Q: The target is the small ribosomal subunit protein eS24 from a Candidatus Bathyarchaeota archaeon, and the starting design is an 82-residue minibinder.

Target sequence: MSERKFELNIVSDQPNPAVGRREICFEVHHEQSSTPTRLEVKEKLAAKLNADPSTLIIEKMVTKVNSWKTVGTAYLYDSAERAKLFTPKHILRKEFPEEAKAEEKAGEGEAEKAEKGGEEG

Starting design: SPLEEYERRFERRMRLYLEFIREPPAEAHLLVDNIIDNLRDVPRGLRRIAIRWFRRFIELFREQGNERYARRFERELRRFQQ

Modelled complex:
């Protein structure tokens, strides 16, 4: 198959005005297909929310064992800057891996670059 | 340079955090963890700048009467300087 198929459903969408974000629970159904990547889900979720992907942070995604169903939590912020202020660094590394690589090169990125196993989902 | 670019983005981020917590919302606890993480994780070339920002946040929390956060940041600064 040349194209990955999945359906994305928003389960809940709760505003948090104190933080300036919407807190979103979603489900991905990918029957007869491999689990979609974080990027693929982020793009489809952003399109469904009519939002800039830079303002959308997927906090977590978990695929049910022996199923075609993935569940997740995402935050849609008022701005990309606000997203980066409120998002823990380990999640920012997942969401913006190229920026994380640049920061590692400015600091101590040589050891992780030499060791393939430094990346985590 | 990559370090100068990092420093510029870091300084801007710290200013944004400072501006936001001047009127601390009910969700301030979501930011203090991130602020401390950002300060602790600076490259070695920026440790002096991080210490300066630790002190700025401590001063701000004291001006606000928030001794709990001020003391927390003092503990993190001591750990950072060890």
């Amino acid at each position: 198959m040349s194209e990955r198929k999945f359906e994305l459903n928003i389960v809940s969408d709760q505003p948090n005005p104190a933080v300036g974000r919407r807190e979103i629970c979603f489900e991905v159904h990918h029957e007869q297909s491999s689990t979609p990547t974080r990027l693929e889900v982020k793009e489809k979720l952003a399109a469904k929310l009519n939002a800039d992907p830079s303002t959308l942070i997927i906090e977590k995604m978990v695929t049910k064992v022996n199923s075609w169903k993935t569940v997740g939590t995402a935050y849609l912020y008022d701005s990309a800057e606000r997203a980066k202020l409120f998002t823990p660094k380990h999640i920012l590394r997942k969401e913006f891996p190229e920026e994380a690589k640049a920061e590692e090169k400015a600091g101590e990125g040589e050891a992780e670059k030499a060791e393939k196993g430094g990346e985590e989902g | 340079s990559p370090l100068e670019e990092y420093e510029r983005r870091f300084e801007r981020r710290m200013r944004l955090y400072l501006e936001f917590i001047r009127e601390p919302p009910a969700e301030a606890h979501l930011l203090v963890d991130n602020i401390i993480d950002n300060l602790r994780d600076v490259p070695r070339g920026l440790r002096r700048i991080a210490i300066r920002w630790f002190r700025r946040f401590i001063e701000l929390f004291r001006e606000q009467g928030n001794e709990r956060y001020a003391r927390r940041f003092e503990r993190e600064l001591r750990r950072f300087q060890q």

How does this design sit on the target?

A: Every structure and effect here is computed rather than measured, with outcomes reflecting how a predicted interface is rated. The binder lays its first two helices around the target's Leu85 and Phe86. From helix 1, Leu16 and Tyr17 rest against Leu85, Tyr17 also hydrogen bonds to its backbone, and Phe20 meets Phe86. From helix 2, Leu30 and Leu31 cover the same hydrophobic patch, while Asn34 hydrogen bonds to the backbone of both target residues. Salt bridges join binder Arg12 to target Glu81 and binder Asp41 to target Lys89.

Q: With that as the working design, the first step mutates binder Leu16 to Met. Where does the variant land?

A: On par, in the prediction. Leu16 lies against the target's Leu85, and the longer, more flexible Met keeps that contact while also reaching target Glu81. Either hydrophobic side chain seems to serve, and Leu16 stays.

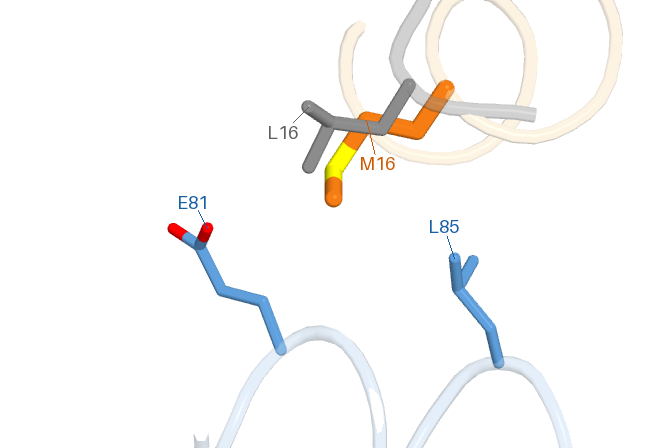
Leu16 to Met, with the old side chain in gray, the new one in orange, and the target's Glu81 and Leu85 in blue. These views use one predicted model apiece and draw its polar contacts as dashes; the text follows the consensus of the predictions, so the two can differ.

Q: Is Asn34 to Asp a gain or a loss for predicted binding?

A: Seemingly a large loss. The amide of Asn34 hydrogen bonds to the target backbone at Leu85 and Phe86, whereas the Asp variant cannot be placed reliably on the target. Asp has nearly the same shape, but it is charged and cannot donate a hydrogen bond to a backbone carbonyl, which is probably the trouble. Asn34 is kept.

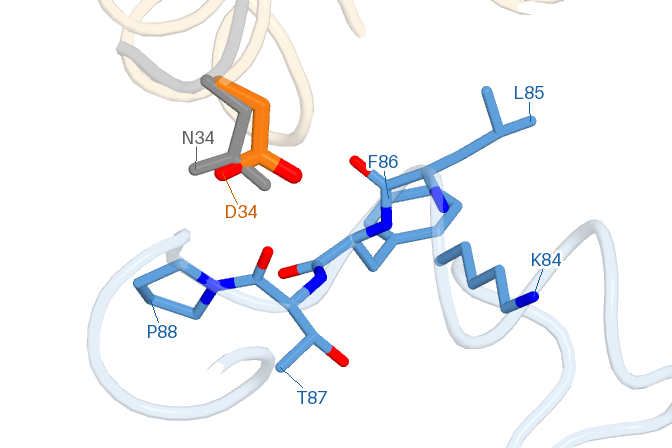
Asn34 to Asp, laid onto the earlier design's pose, beside target Leu85, Phe86 and Thr87.

Q: How does Pro43 to Gln fare against the target?

A: It is predicted to fare about equally. This loop proline only grazes the target's Gly107, and Gln settles against it more fully. A glycine offers little surface to bury, which may be why the closer contact earns nothing. Pro43 remains.

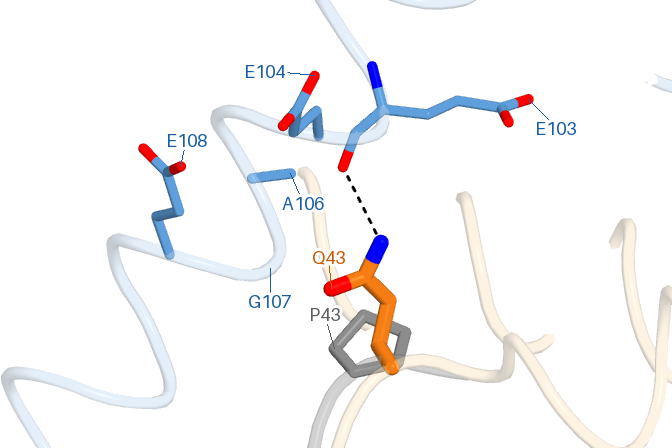
Pro43 to Gln, near target Ala106, Gly107 and Glu108.

Q: Does Leu30 to Tyr tighten or loosen the modelled complex?

A: It tightens the modelled complex, and Tyr30 enters the working design. Both side chains reach from helix 2 to the target's Phe86, so no new partner explains the gain. Plausibly, an aromatic ring fits against that phenylalanine more broadly than a branched leucine does.

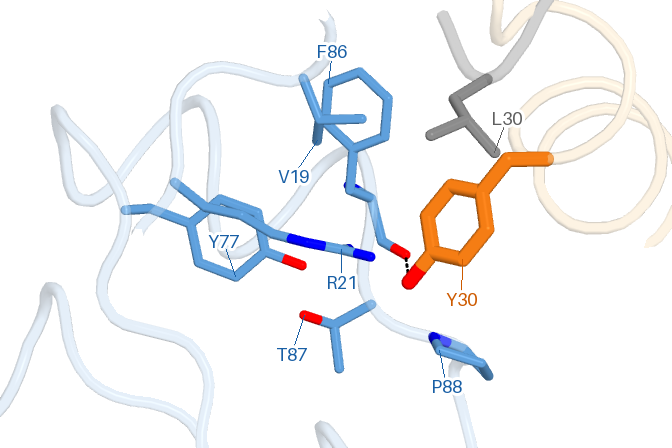
Leu30 to Tyr, with target residues including Val19, Arg21 and Phe86.

Q: With Tyr30 in place, does Asn34 to Asp hurt or help?

A: It hurts predicted binding badly. Asn34 still bonds to the backbone of target Leu85 and Phe86, and with Asp the binder again has no dependable placement. The nearby tyrosine apparently cannot make up for the missing amide, so Asn34 stays.

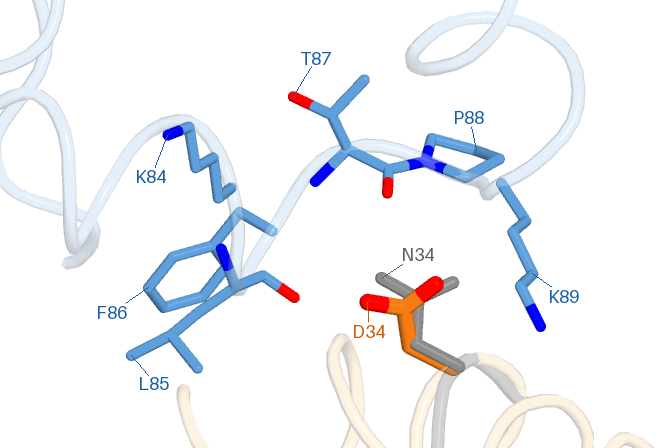
Asn34 to Asp, overlaid on the earlier design's pose, along the target stretch from Lys84 to Lys89.

Q: The next step combines Pro24 to Tyr, Asp37 to Glu and Ile49 to Val. Is that expected to enhance or reduce affinity?

A: It is expected to enhance it, and all three are carried forward. None of the old residues has a consistent contact with the target. Now Tyr24, in the loop after helix 1, leans on target Ala18, and Glu37 in helix 2, one carbon longer than Asp, reaches target Lys89. Val49 in helix 3 still has no regular partner. The new contacts could explain the gain, but this step cannot assign it to any one mutation.

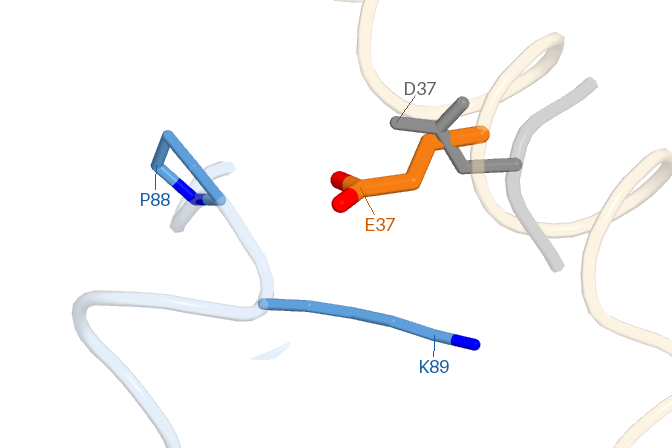
Asp37 to Glu, beside target Pro88 and Lys89.

Q: Where does Asn34 to Asp land relative to this updated working design?

A: Far below it, by prediction, and Asn34 is retained. This time the variant can be placed, but Asp34 merely brushes the target's Leu85, Phe86 and Pro88, without the backbone hydrogen bonds of Asn. Binder Tyr17 also loses its bond to the target's Leu85 backbone, and binder Pro2 leaves target Ala106. This suggests that Asn34 helps hold the whole binder in position.

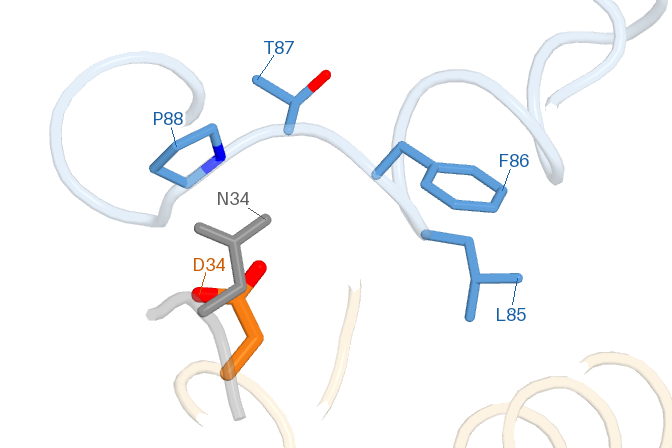
Asn34 to Asp, with target Leu85, Phe86, Thr87 and Pro88.

Q: Is Tyr17 to Arg a gain or a loss?

A: A predicted gain, so Arg17 joins the working design. Like Tyr, it lies against target Leu85 and bonds to its backbone, but it adds a hydrogen bond to the backbone of target Lys84. Carbonyls near the end of a helix are often exposed, and a positive side chain with several donors likely suits them. Along helix 1, binder Arg9 now meets target Glu99, and binder Arg13 meets target Lys84 despite their like charges.

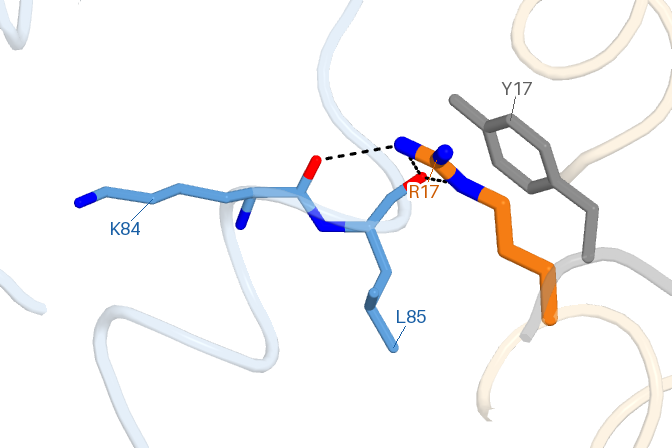
Tyr17 to Arg, next to target Lys84 and Leu85.

Q: How does Arg44 to Asp fare by comparison?

A: About equally in the model, so Arg44 remains. This loop arginine only skims the target's Glu110, Ala111 and Ala114, and Asp makes no lasting contact. That the charge can be reversed so cheaply suggests the position contributes little.

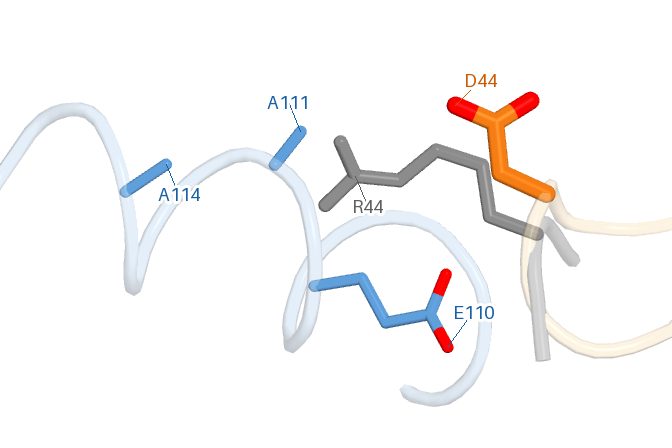
Arg44 to Asp, with target Glu110, Ala111 and Ala114.

Q: Taken together, do Tyr6 to His, Arg13 to Glu and Phe20 to Gln tighten or loosen the complex?

A: They loosen the modelled complex greatly, and none is kept. All three lie in helix 1. In the working design, Tyr6 rests on target Glu103 and Ala106, Arg13 touches target Lys84 and Leu85 and forms a salt bridge with Glu99, and Phe20 sits among target Ala18, Val19 and Phe86. The variant has no trustworthy pose to compare. A smaller ring, an acid facing an acid and a polar amide in a hydrophobic patch could each do harm, but their shares cannot be separated.

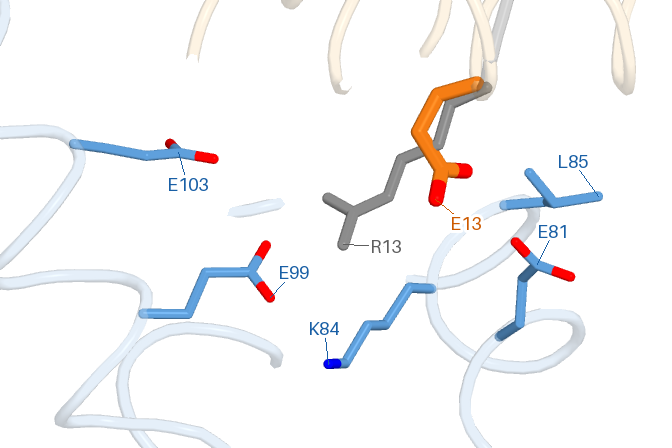
Arg13 to Glu, laid onto the earlier design's pose, with target Glu81, Lys84, Leu85, Glu99 and Glu103.

Q: Does Arg44 to Ser hurt or help binding?

A: Neither, as predicted. Of the arginine's glancing contacts with target Glu110, Ala111 and Ala114, the small serine retains only a faint one with Glu110. There seems to be little to lose here, and the working design is unchanged.

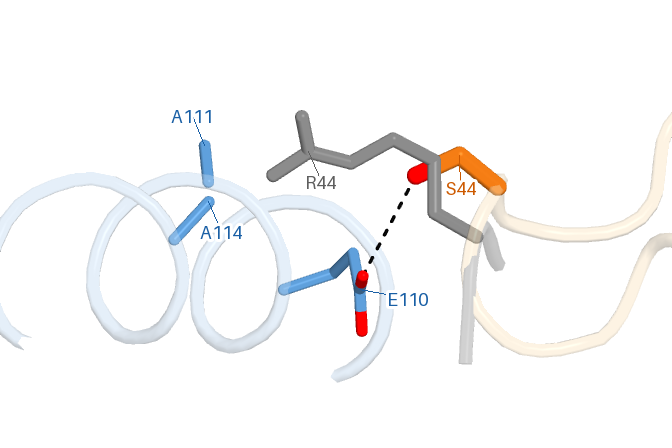
Arg44 to Ser, with target Glu110, Ala111 and Ala114.

Q: Is Leu16 to Tyr expected to enhance or reduce affinity?

A: It is expected to reduce it, so Leu16 stays. By now the leucine touches both Glu81 and Leu85 of the target. Tyr keeps only Leu85, while binder Arg13 picks up a salt bridge to target Glu81. Given that Met is tolerated in the starting design, this spot may suit an aliphatic chain better than a bulky, rigid ring.

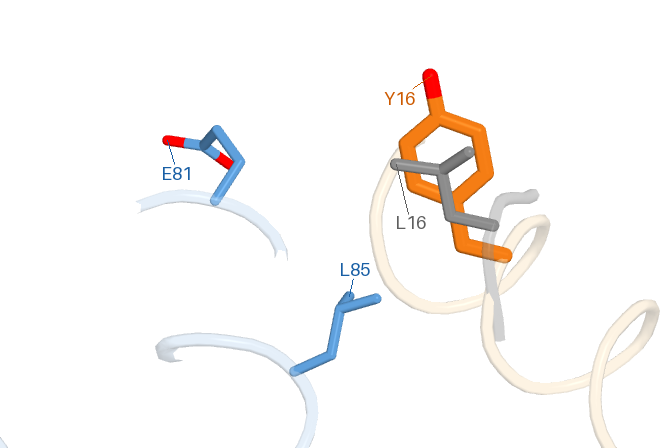
Leu16 to Tyr, beside target Glu81 and Leu85.

Q: Where does the design land if Glu37 goes back to Asp?

A: On par in the prediction, and Glu37 is left in place. The shorter Asp loses touch with target Lys89, while binder Pro43 gains a contact with target Glu110. Glu37 therefore seems unnecessary for the earlier three-mutation gain. Tyr24 is a likelier source than Val49 because it touches the target, though neither is tested alone.

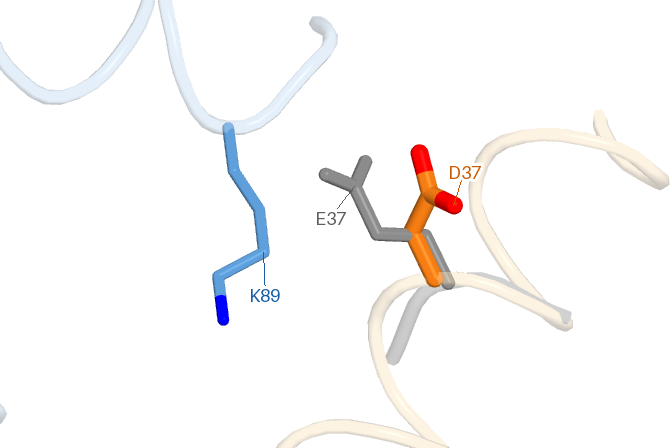
Glu37 to Asp, near target Lys89.

Q: Is Arg44 to Glu a gain or a loss?

A: Seemingly a wash for predicted binding, and Arg44 stays. Glu gives up the light contacts with target Glu110, Ala111 and Ala114 and finds no stable replacement. With Arg, Asp, Ser and Glu all comparable, this loop position looks peripheral.

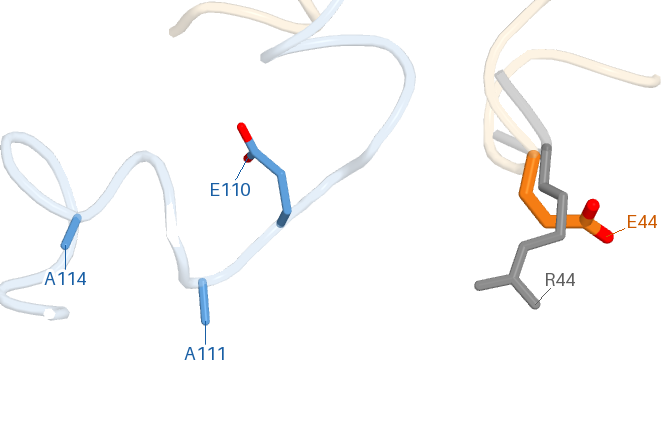
Arg44 to Glu, with target Glu110, Ala111 and Ala114.

Q: How does the combination of Leu3 to Asp, Arg17 to Trp and Phe20 to Ile fare?

A: Far worse in the model, and all three helix 1 mutations are dropped. Position 3 hardly reaches the target before or after. Trp17 keeps the contact and backbone bond with target Leu85 but loses the bond to Lys84. Ile20 still meets target Phe86 but no longer spans to Ala18 and Val19. Binder Arg9 and Arg13 also stop lying against target Glu99 and Lys84, respectively. Positions 17 and 20 are the natural suspects, although neither mutation is isolated.

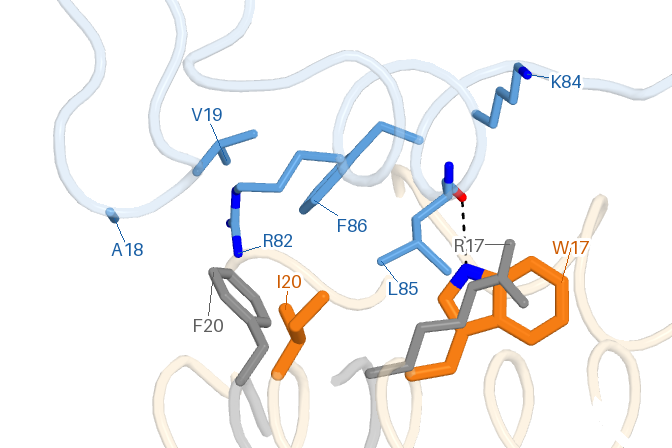
Phe20 to Ile and Arg17 to Trp, with target residues including Ala18, Val19, Lys84, Leu85 and Phe86.

Q: Does Arg17 to Lys tighten or loosen the complex?

A: It loosens the modelled complex, so Arg17 is kept. Lys still lies against target Leu85 but makes neither backbone hydrogen bond. Binder Arg9 and Arg13 again lose their packing with target Glu99 and Lys84, though Arg13 finds a salt bridge to target Glu103. Positive charge alone seems insufficient, and the broad guanidinium group of Arg probably bridges the backbone in a way that a single amine does not.

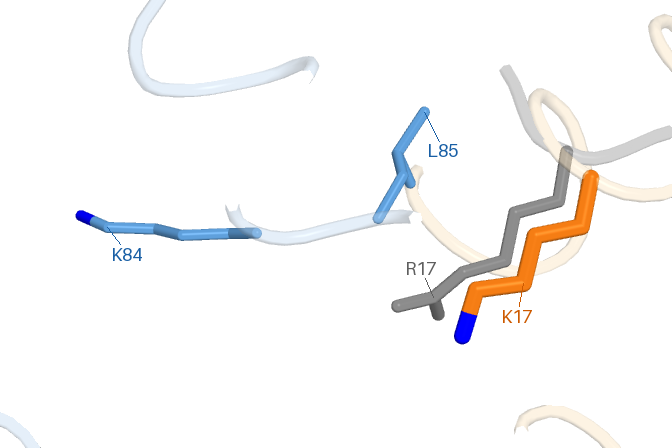
Arg17 to Lys, next to target Lys84 and Leu85.

Q: Which design comes out best overall?

A: The one carrying Tyr17 to Arg, Pro24 to Tyr, Leu30 to Tyr, Asp37 to Glu and Ile49 to Val. It is predicted to be far better than the start, and its interface is modelled with confidence.

Final design: SPLEEYERRFERRMRLRLEFIREYPAEAHYLVDNIIENLRDVPRGLRRVAIRWFRRFIELFREQGNERYARRFERELRRFQQ

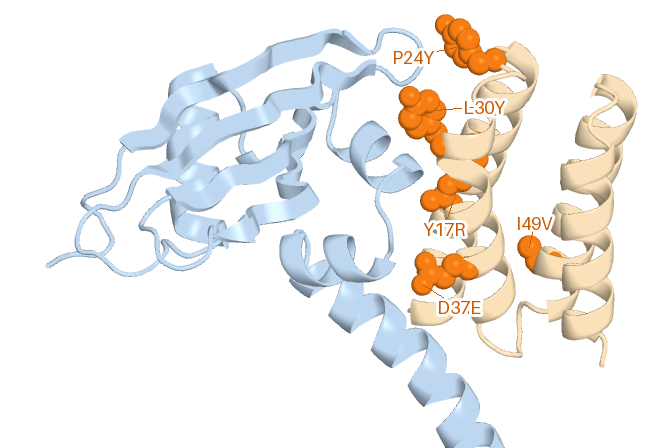
The whole final complex, with the target in pale blue, the binder in pale orange and the side chains that differ from the start as orange spheres.

Q: What does this target want from a binder?

A: The predictions favor hydrogen bond donors aimed at the target backbone around Leu85. In the final design, binder Arg17 bonds to target Lys84 and Leu85, and binder Asn34 to target Leu85 and Thr87.

They also favor hydrophobic cover around those bonds, with aliphatic side chains at binder positions 16 and 31 and aromatic rings at 20 and 30. Phe20 spans the target's Ala18, Val19 and Phe86, while Tyr30 ends up against target Val19 and Phe86 with a hydrogen bond to Asn16. Binder Tyr24 extends the cover at target Ala18. At the rim, binder Arg9 and Arg13 pair with target Glu99, binder Arg12 with target Glu81, and binder Asp41 with target Lys89, though none of these pairs is tested alone.

Binder positions 37, 43 and 44 tolerate the mutations tried. The predictions disfavor Lys at 17, Tyr at 16, both combinations that replace Phe20 along with other helix 1 residues, and, in every background tried, Asp at 34.